Target: response regulatory domain-containing protein from unclassified Bacteroidota (possibly one domain of it): MDSMINIVLIDQHTTYRESLKTVLEQIDGFHVVQDSSDGNWANAIADIPIHLMIIDGSMGKEECTRMIKHAITKWKSIKTLILAMYREELEYDYGKAEVMLKSSVKREFEEKIKKMMTAQKDCLSH
Starting binder, a nanobody numbered sequentially along the chain: QVQLVESGGGLVQAGGSLRLSCAASGITSDILLMAWYRQDPGKQRALVARILALGFTIYDDSVKGRFTISRDNAKNTVHLQMNSLKPEDTAVYYCNALFAGGRDEYWGQGTQVTVSS

Predicted structure:
């Protein structure tokens, strides 16, 4: 894939956030444009396309929802993945955002991202 | 209470191998990551290798190709296979873990690795 996927990563735990940033940047075509411990990420980003936002679910359902709504106003096609701490969070309704456990295995993570990034395909080619 | 207990350290000749193990007990939640750090006298602990529950690994450049971190699938144990050991690998090695629901990382008490020339 020749196009870059620009990522914003939001997670309050510094060790986990830095670790996840490191591994995401090892994936061809992925670039973490901004990582942040809170919701101030949008003010620090210049006008560049952002394709994927990964948010720590421990920030709370209300805060995650506010960040998702804000991101959509700036990046119409942005995809959002919530990394949940607990299984009951998988049932939360985040609209179009996807949810998975932080404790999920690599294959599940890779499958989720692939599904999210290919969801808008040839449905309008007529 | 969560406890991390390291084993497998010791004295070895340069070029030799050691396998460190870390067993976690008292676990009440999912493991998000486990890691090995080293500490030299008078210095802060430095990351050697980390493994995320997601299955990705991170290595310090000085150990790439020589050390391998692994985790048992259904176990709460992490391992560090240390090959081609050098005298500069001599340090106290600490196991580290982060669990779901907590902000705190947990640490073991350390195991000494000594590599003689």
């Amino acid at each position: 894939m020749d196009s870059m996927i620009n990522i914003v990563l939001i997670d309050q735990h510094t060790t986990y956030r830095e670790s996840l940033k490191t591994v995401l940047e090892q994936i061809d075509g992925f670039h973490v444009v901004q990582d942040s411990s809170d919701g101030n990420w949008a003010n620090a980003i210049a006008d560049i396309p952002i394709h994927l936002m990964i948010i720590d679910g421990s920030m709370g359902k209300e805060e995650c929802t506010r960040m998702i709504k804000h991101a959509i106003t700036k990046w119409k096609s942005i995809k959002t993945l919530i990394l949940a701490m607990y299984r009951e969070e998988l049932e939360y309704d985040y609209g179009k955002a996807e949810v998975m456990l932080k404790s999920s295995v690599k294959r599940e993570f890779e499958e989720k991202i692939k599904k999210m990034m290919t969801a808008q395909k040839d449905c309008l080619s007529h | 209470q969560v406890q991390l207990v390291e084993s497998g350290g010791g004295l070895v000749q340069a070029g030799g191998s050691l396998r460190l193990s870390c067993a976690a007990s008292g676990i009440t939640s999912d493991i998000l990551l486990m890691a090995w750090y080293r500490q030299d006298p008078g210095k802060q602990r430095a990351l050697v290798a980390r493994i995320l529950a997601l299955g990705f690994t991170i290595y310090d450049d000085s150990v790439k190709g020589r050390f391998t971190i692994s985790r048992d699938n259904a176990k709460n144990t992490v391992h560090l296979q240390m090959n081609s050991l050098k005298p500069e690998d001599t340090a106290v090695y600490y196991c580290n873990a982060l669990f779901a629901g907590g902000r705190d990382e947990y640490w073991g008490q350390g195991t000494q690795v000594t590599v003689s020339s």

Structures and outcomes alike are computed, not measured: whether a mutation strengthens, weakens or leaves binding unchanged is a prediction.

Problem: The first design changes leucine 32 to isoleucine in the first binding loop and arginine 50 to glutamate at the start of the second. How does it compare with the starting binder?

Solution: Predicted affinity falls sharply, so the starting binder remains the current lead. Ile32 keeps target Tyr16 and Lys102 but loses Met85. Glu50 still hydrogen-bonds target Ser19, as Arg50 does, so that bond cannot explain the drop. The reversed charge at 50 may matter, though the pair is not separated.

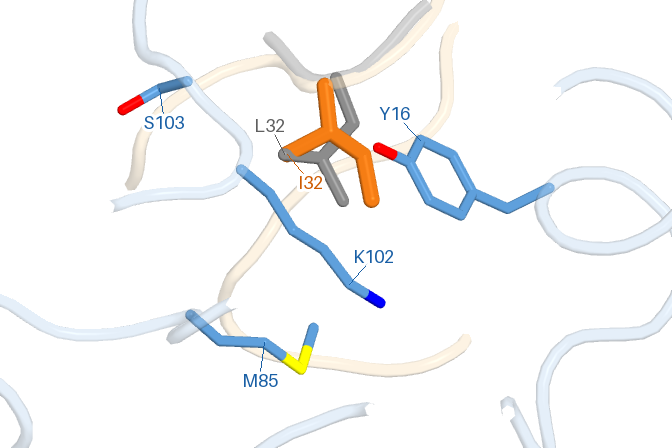
Leucine 32 to isoleucine, with target Tyr16, Met85, Lys102 and Ser103; the old side chain is gray, the new one orange and the target blue. Each close-up shows one of several predicted models, with close polar atoms joined by dashes; only those that persist from model to model count as bonds in the text.

Problem: Three mutations go into the starting binder: isoleucine 31 to phenylalanine, threonine 57 to glutamine and leucine 98 to methionine, one in each binding loop. What do they do?

Solution: Together they are predicted to be neutral, and the lead stays as it is. Phe31 only grazes target Ser103, Gln57 touches Gln26 as lightly as Thr57 does, and Met98 keeps Leu98's contact with His13. One greasy, flexible side chain probably stands in for the other at 98.

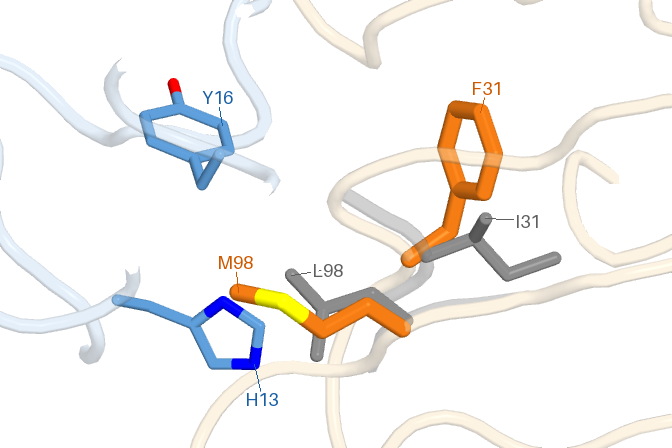
Leucine 98 to methionine and isoleucine 31 to phenylalanine, with target His13 and Tyr16.

Problem: Alanine 53 in the second loop becomes serine, and glycine 101 in the third becomes leucine. Is the lead improved?

Solution: The modelled interface holds level, and neither mutation is kept. Ala53 merely rests on target Ser103, whereas Ser53 hydrogen-bonds Tyr16 and the backbone of Lys102. Against that, residue 101 loses its backbone hydrogen bond to target Tyr86, and binder Leu98 and Glu105 lose packing. Gains and losses may cancel.

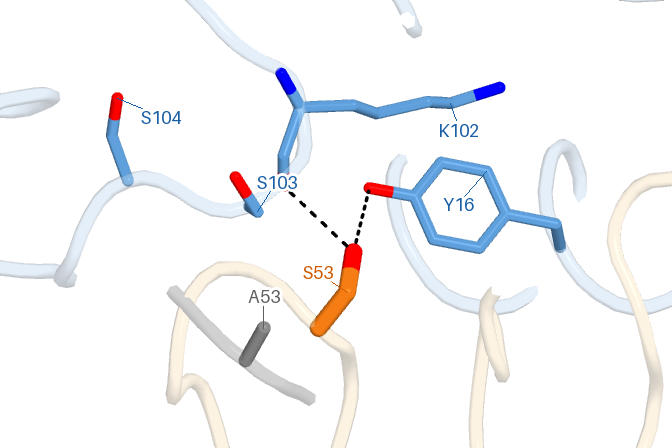
Alanine 53 to serine, with target Tyr16, Lys102, Ser103 and Ser104.

Problem: Phenylalanine 56 in the second loop changes to lysine, and glutamate 105 in the third to tyrosine. What follows?

Solution: The pair is predicted to impair binding badly, and the lead is unchanged. Phe56 sits against target Val23, Lys106 and Phe109, while Glu105 packs on His13 and Thr15 and hydrogen-bonds Thr15. The model places neither replacement reliably. A lysine probably suits greasy surroundings beside target Lys106 poorly, but Tyr105 may share the blame.

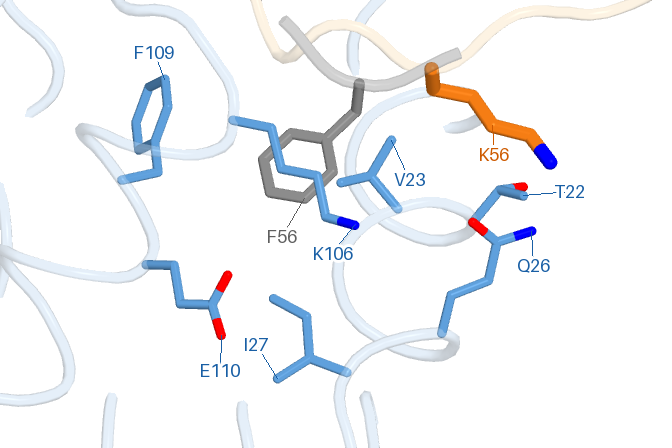
Phenylalanine 56 to lysine, with target Thr22, Val23, Gln26, Ile27, Lys106, Phe109 and Glu110.

Problem: Leucine 33 in the first loop becomes lysine, and alanine 100 in the third becomes serine. Does the target accept them?

Solution: Predicted affinity drops heavily; the lead stands. Leu33 packs on target Thr15 and Tyr16, while Ala100 only brushes Met85 and Tyr86. Neither new side chain has a dependable position. Putting a charge where leucine makes greasy contact is the likelier cost, though this remains an inference.

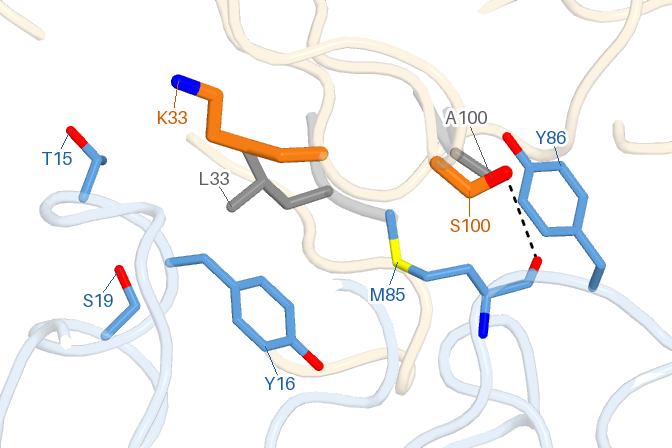
Leucine 33 to lysine and alanine 100 to serine, with target Thr15, Tyr16, Ser19, Met85 and Tyr86.

Problem: Leucine 52 in the second loop changes to tyrosine, and leucine 98 in the third to glutamate. How does this design fare?

Solution: It is expected to hurt binding severely, and neither mutation is adopted. Leu52 lies against target Tyr16, Ser19 and Leu20, and Leu98 against His13. The new side chains cannot be located with confidence. Both swaps add polarity to greasy positions, a plausible cause that cannot be assigned to either one.

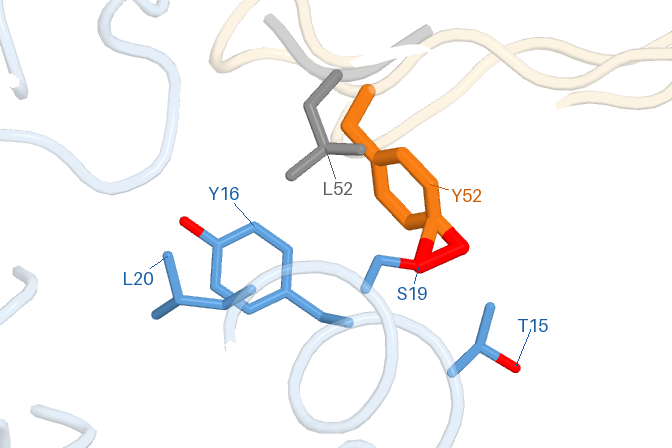
Leucine 52 to tyrosine, with target Thr15, Tyr16, Ser19 and Leu20.

Problem: The second loop takes three mutations: leucine 54 to tryptophan, glycine 55 to glutamine and isoleucine 58 to serine. What is the result?

Solution: The modelled interface deteriorates greatly, and the lead is retained. Leu54 packs on target Ser104 and Phe109, Ile58 on Ser19, Thr22 and Val23, and Gly55 just reaches Lys106. All three replacements are poorly defined. Serine probably cannot replace isoleucine's greasy surface, but the other two changes may also contribute.

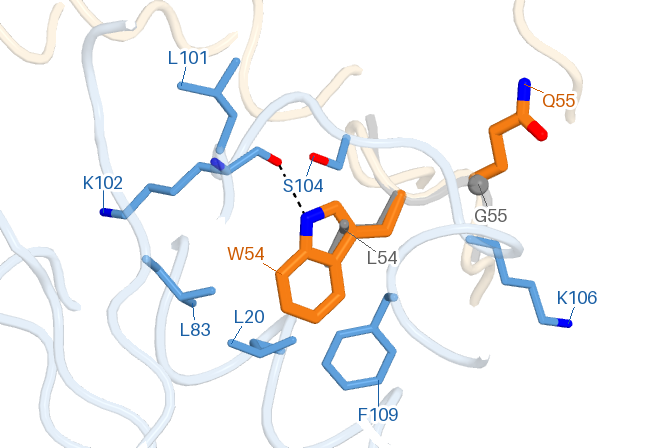
Leucine 54 to tryptophan and glycine 55 to glutamine, with target Leu20, Leu83, Leu101, Lys102, Ser104, Lys106 and Phe109.

Problem: Leucine 32 to isoleucine returns, now with alanine 100 to leucine. What changes?

Solution: Predicted affinity rises, and both mutations are carried forward in a new current lead. Ile32 keeps all of Leu32's contacts: target Tyr16, Met85 and Lys102. Leu100 packs on Met85, Arg87 and Leu101, where Ala100 has only marginal contact. Binder Asp30 also gains a salt bridge with target Arg87. The larger greasy side chain at 100 is a likely contributor.

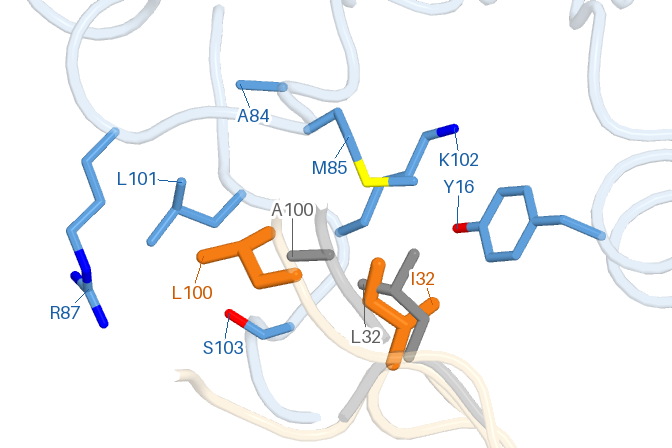
Leucine 32 to isoleucine and alanine 100 to leucine, with target Tyr16, Ala84, Met85, Arg87, Leu101, Lys102 and Ser103.

Problem: Onto that lead go leucine 54 to phenylalanine and, once more, leucine 98 to methionine. Do they help?

Solution: They are predicted to improve binding, and both join the lead. Phe54 retains Leu54's packing on target Leu83, Lys102, Ser104 and Phe109 and adds Leu20 and Met100. Met98 packs on His13, which Leu98 does not do in this lead. Phenylalanine's broader greasy surface may explain part of the gain, but the two are not tested apart.

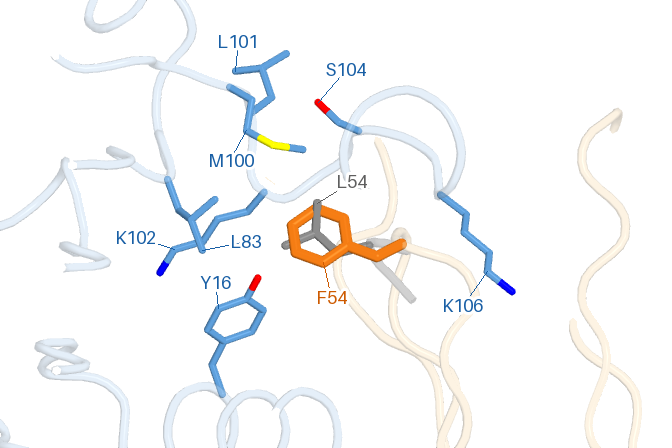
Leucine 54 to phenylalanine, with target Tyr16, Leu83, Met100, Leu101, Lys102, Ser104 and Lys106.

Problem: Next come methionine 34 to alanine, alanine 53 to serine and glycine 102 to aspartate. Does the trio beat the lead?

Solution: It does: the set is predicted to be beneficial, and all three mutations are carried forward. Ser53 hydrogen-bonds target Tyr16 and the backbone of Lys102, and packs on Tyr16. Residue 34 has no steady target contact before or after, and Asp102 only skims Met85. The polar contacts of Ser53 are the clearest gain, but the contributions are not isolated.

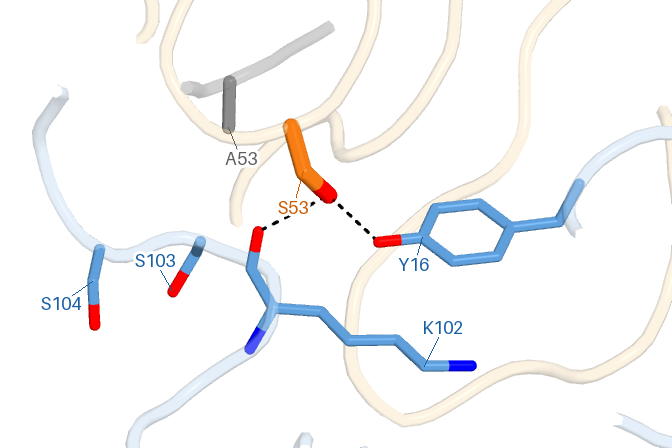
Alanine 53 to serine, with target Tyr16, Lys102, Ser103 and Ser104.

Problem: Arginine 50 changes to aspartate and phenylalanine 54 to serine, both in the second loop. What is the effect?

Solution: Predicted affinity plunges, and the lead stays put. Asp50 still hydrogen-bonds target Ser19. Ser54 gives up Phe54's packing on Leu83, Met100, Lys102, Ser104 and Phe109, keeping only Lys106, and binder Ser53 loses Tyr16. The missing aromatic surface probably costs much, although the charge reversal at 50 may too.

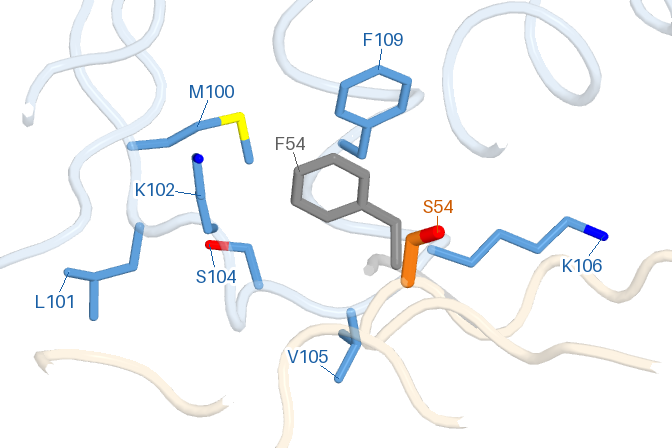
Phenylalanine 54 to serine, with target Met100, Leu101, Lys102, Ser104, Val105, Lys106 and Phe109.

Problem: Serine 53 becomes methionine, phenylalanine 56 leucine and arginine 103 tyrosine. Can new contacts replace the old?

Solution: Apparently not: the trio is predicted to be strongly deleterious and is dropped. Met53 packs on target Tyr16, Ser19, Leu20 and Val23 but loses both of Ser53's hydrogen bonds. Leu56 gives up Ile27 and Phe109. Tyr103 trades Arg103's bonds to Gln12 and the backbone of Ser58 for others to Asp56 and Ser58. Lost polar contacts at 53 may weigh most, but this is uncertain.

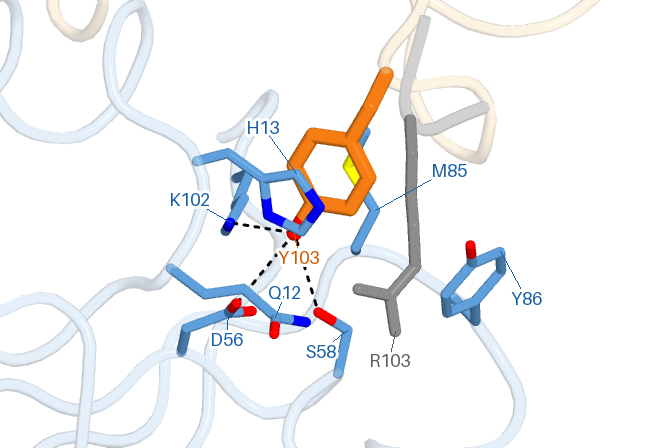
Arginine 103 to tyrosine, with target Gln12, His13, Asp56, Ser58, Met85, Tyr86 and Lys102.

Problem: Leucine 52 changes to tryptophan and arginine 103 to lysine. Is either the bulk or the similar charge tolerated?

Solution: Together they are expected to hurt binding greatly, leaving the lead as before. Trp52 keeps target Tyr16, Leu20 and Val23 but loses Ser19, and binder Ser53 loses Tyr16. Lys103 hydrogen-bonds His13 through its own backbone, without Arg103's side-chain bonds. Tryptophan's extra size may disturb its neighbors.

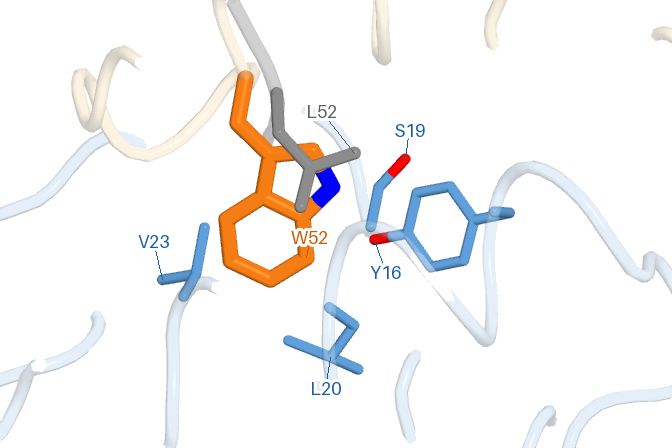
Leucine 52 to tryptophan, with target Tyr16, Ser19, Leu20 and Val23.

Problem: Three greasy positions change: leucine 33 to threonine, leucine 52 to arginine and phenylalanine 54 to isoleucine. What happens?

Solution: The modelled interface worsens drastically, and none is kept. In the lead, these residues cover target Thr15 and Tyr16 (Leu33), Tyr16 through Val23 (Leu52), and Leu83 to Phe109 (Phe54). None of the replacements settles into a trustworthy position. A charged arginine in place of leucine is a likely problem, but not a proven sole cause.

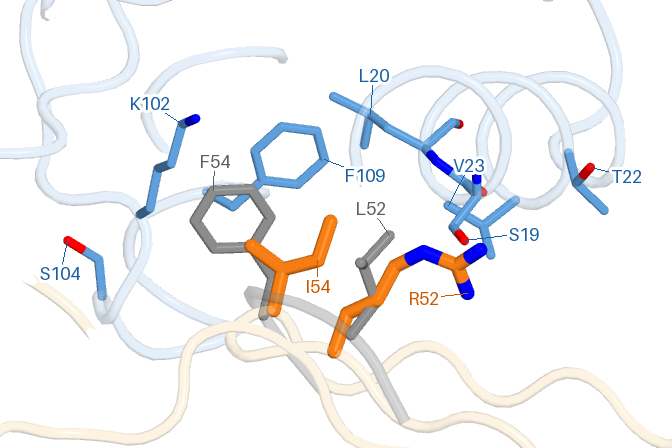
Phenylalanine 54 to isoleucine and leucine 52 to arginine, laid onto the earlier design's pose, with target Ser19, Leu20, Thr22, Val23, Lys102, Ser104 and Phe109.

Problem: Leucine 52 becomes phenylalanine and serine 53 threonine. Do these closer substitutions work?

Solution: They are predicted to impair binding, by a plain rather than a drastic margin, and the lead holds. Phe52 keeps target Tyr16, Ser19, Leu20 and Val23. Thr53 keeps its hydrogen bond to the backbone of Lys102 but loses the one to Tyr16, a possible reason for the fall.

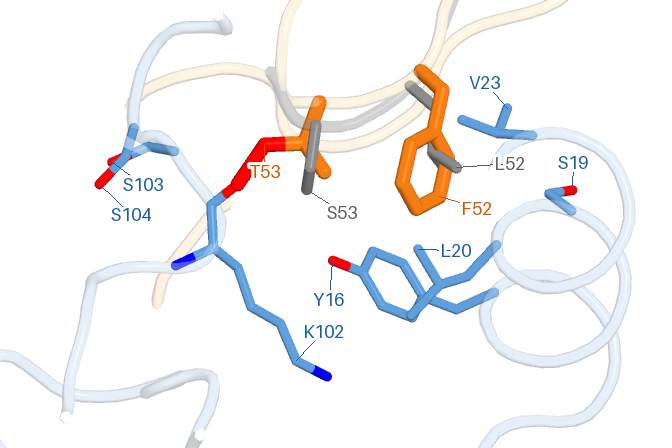
Leucine 52 to phenylalanine and serine 53 to threonine, with target Tyr16, Ser19, Leu20, Val23, Lys102, Ser103 and Ser104.

Problem: Isoleucine 58 changes to phenylalanine, arginine 103 to lysine and glutamate 105 to tryptophan. How does the lead respond?

Solution: Predicted affinity falls steeply, and all three are rejected. Phe58 loses Ile58's packing on target Ser19, Thr22 and Val23. Lys103 only grazes its surroundings, and Trp105 hydrogen-bonds His13 instead of Thr15. Phenylalanine may be too large for the space at 58, but the losses overlap.

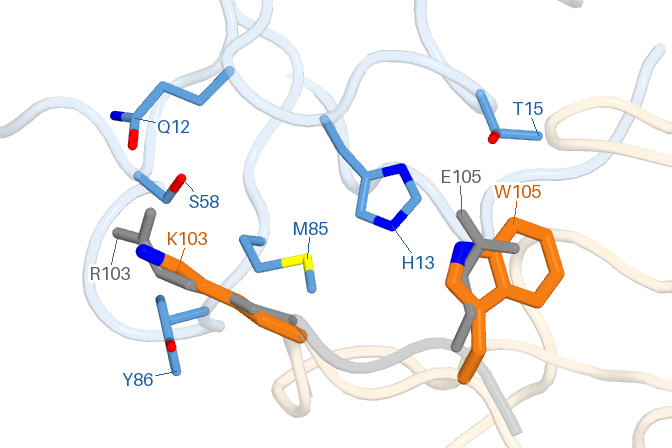
Arginine 103 to lysine and glutamate 105 to tryptophan, with target Gln12, His13, Thr15, Ser58, Met85 and Tyr86.

Problem: Which design is best overall, and what does this target want from a binder?

Solution: The best is the lead carrying Ile32, Ala34, Ser53, Phe54, Met98, Leu100 and Asp102, with predicted affinity far above the start.

Final binder: QVQLVESGGGLVQAGGSLRLSCAASGITSDIILAAWYRQDPGKQRALVARILSFGFTIYDDSVKGRFTISRDNAKNTVHLQMNSLKPEDTAVYYCNAMFLGDRDEYWGQGTQVTVSS

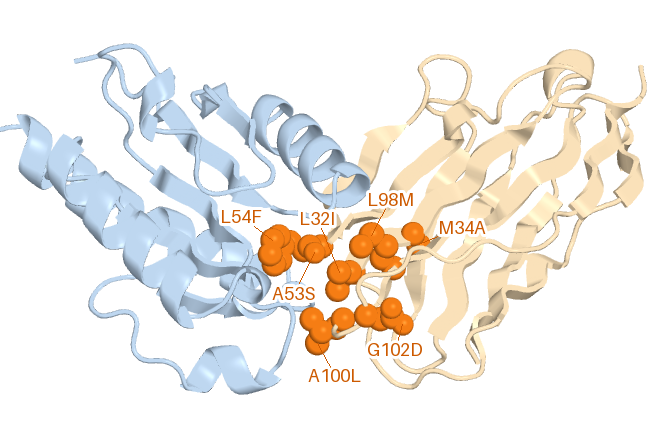
The whole final complex, with the target pale blue, the binder pale orange and the side chains that differ from the start as orange spheres.

The predictions favor a greasy core. Leu33, Leu52, Phe54, Phe56 and Ile58 cover target residues from Thr15 to Ile27 and from Leu83 to Phe109. Every replacement tried for Leu33, Leu52, Phe56 or Ile58 belongs to a losing design, so these are best left alone. At 54, phenylalanine appears in a winning pair, while serine and isoleucine appear in losing sets. Leucine at 100 and methionine at 98 look suitable, with less certainty about their separate effects.

Around that core, a few polar residues seem to matter. Ser53 suits target Tyr16 and Lys102, and neither methionine nor threonine keeps both of its hydrogen bonds. Arg103 reaches Gln12 and Ser58, and Glu105 reaches Thr15; their replacements appear only in losing designs. Arg50 is best kept, since both acidic substitutes accompany large predicted losses. Avoid charges in the greasy core, and avoid assuming that a bulkier side chain or a preserved contact is enough. Most mutations were tested in company, so these are leanings rather than rules.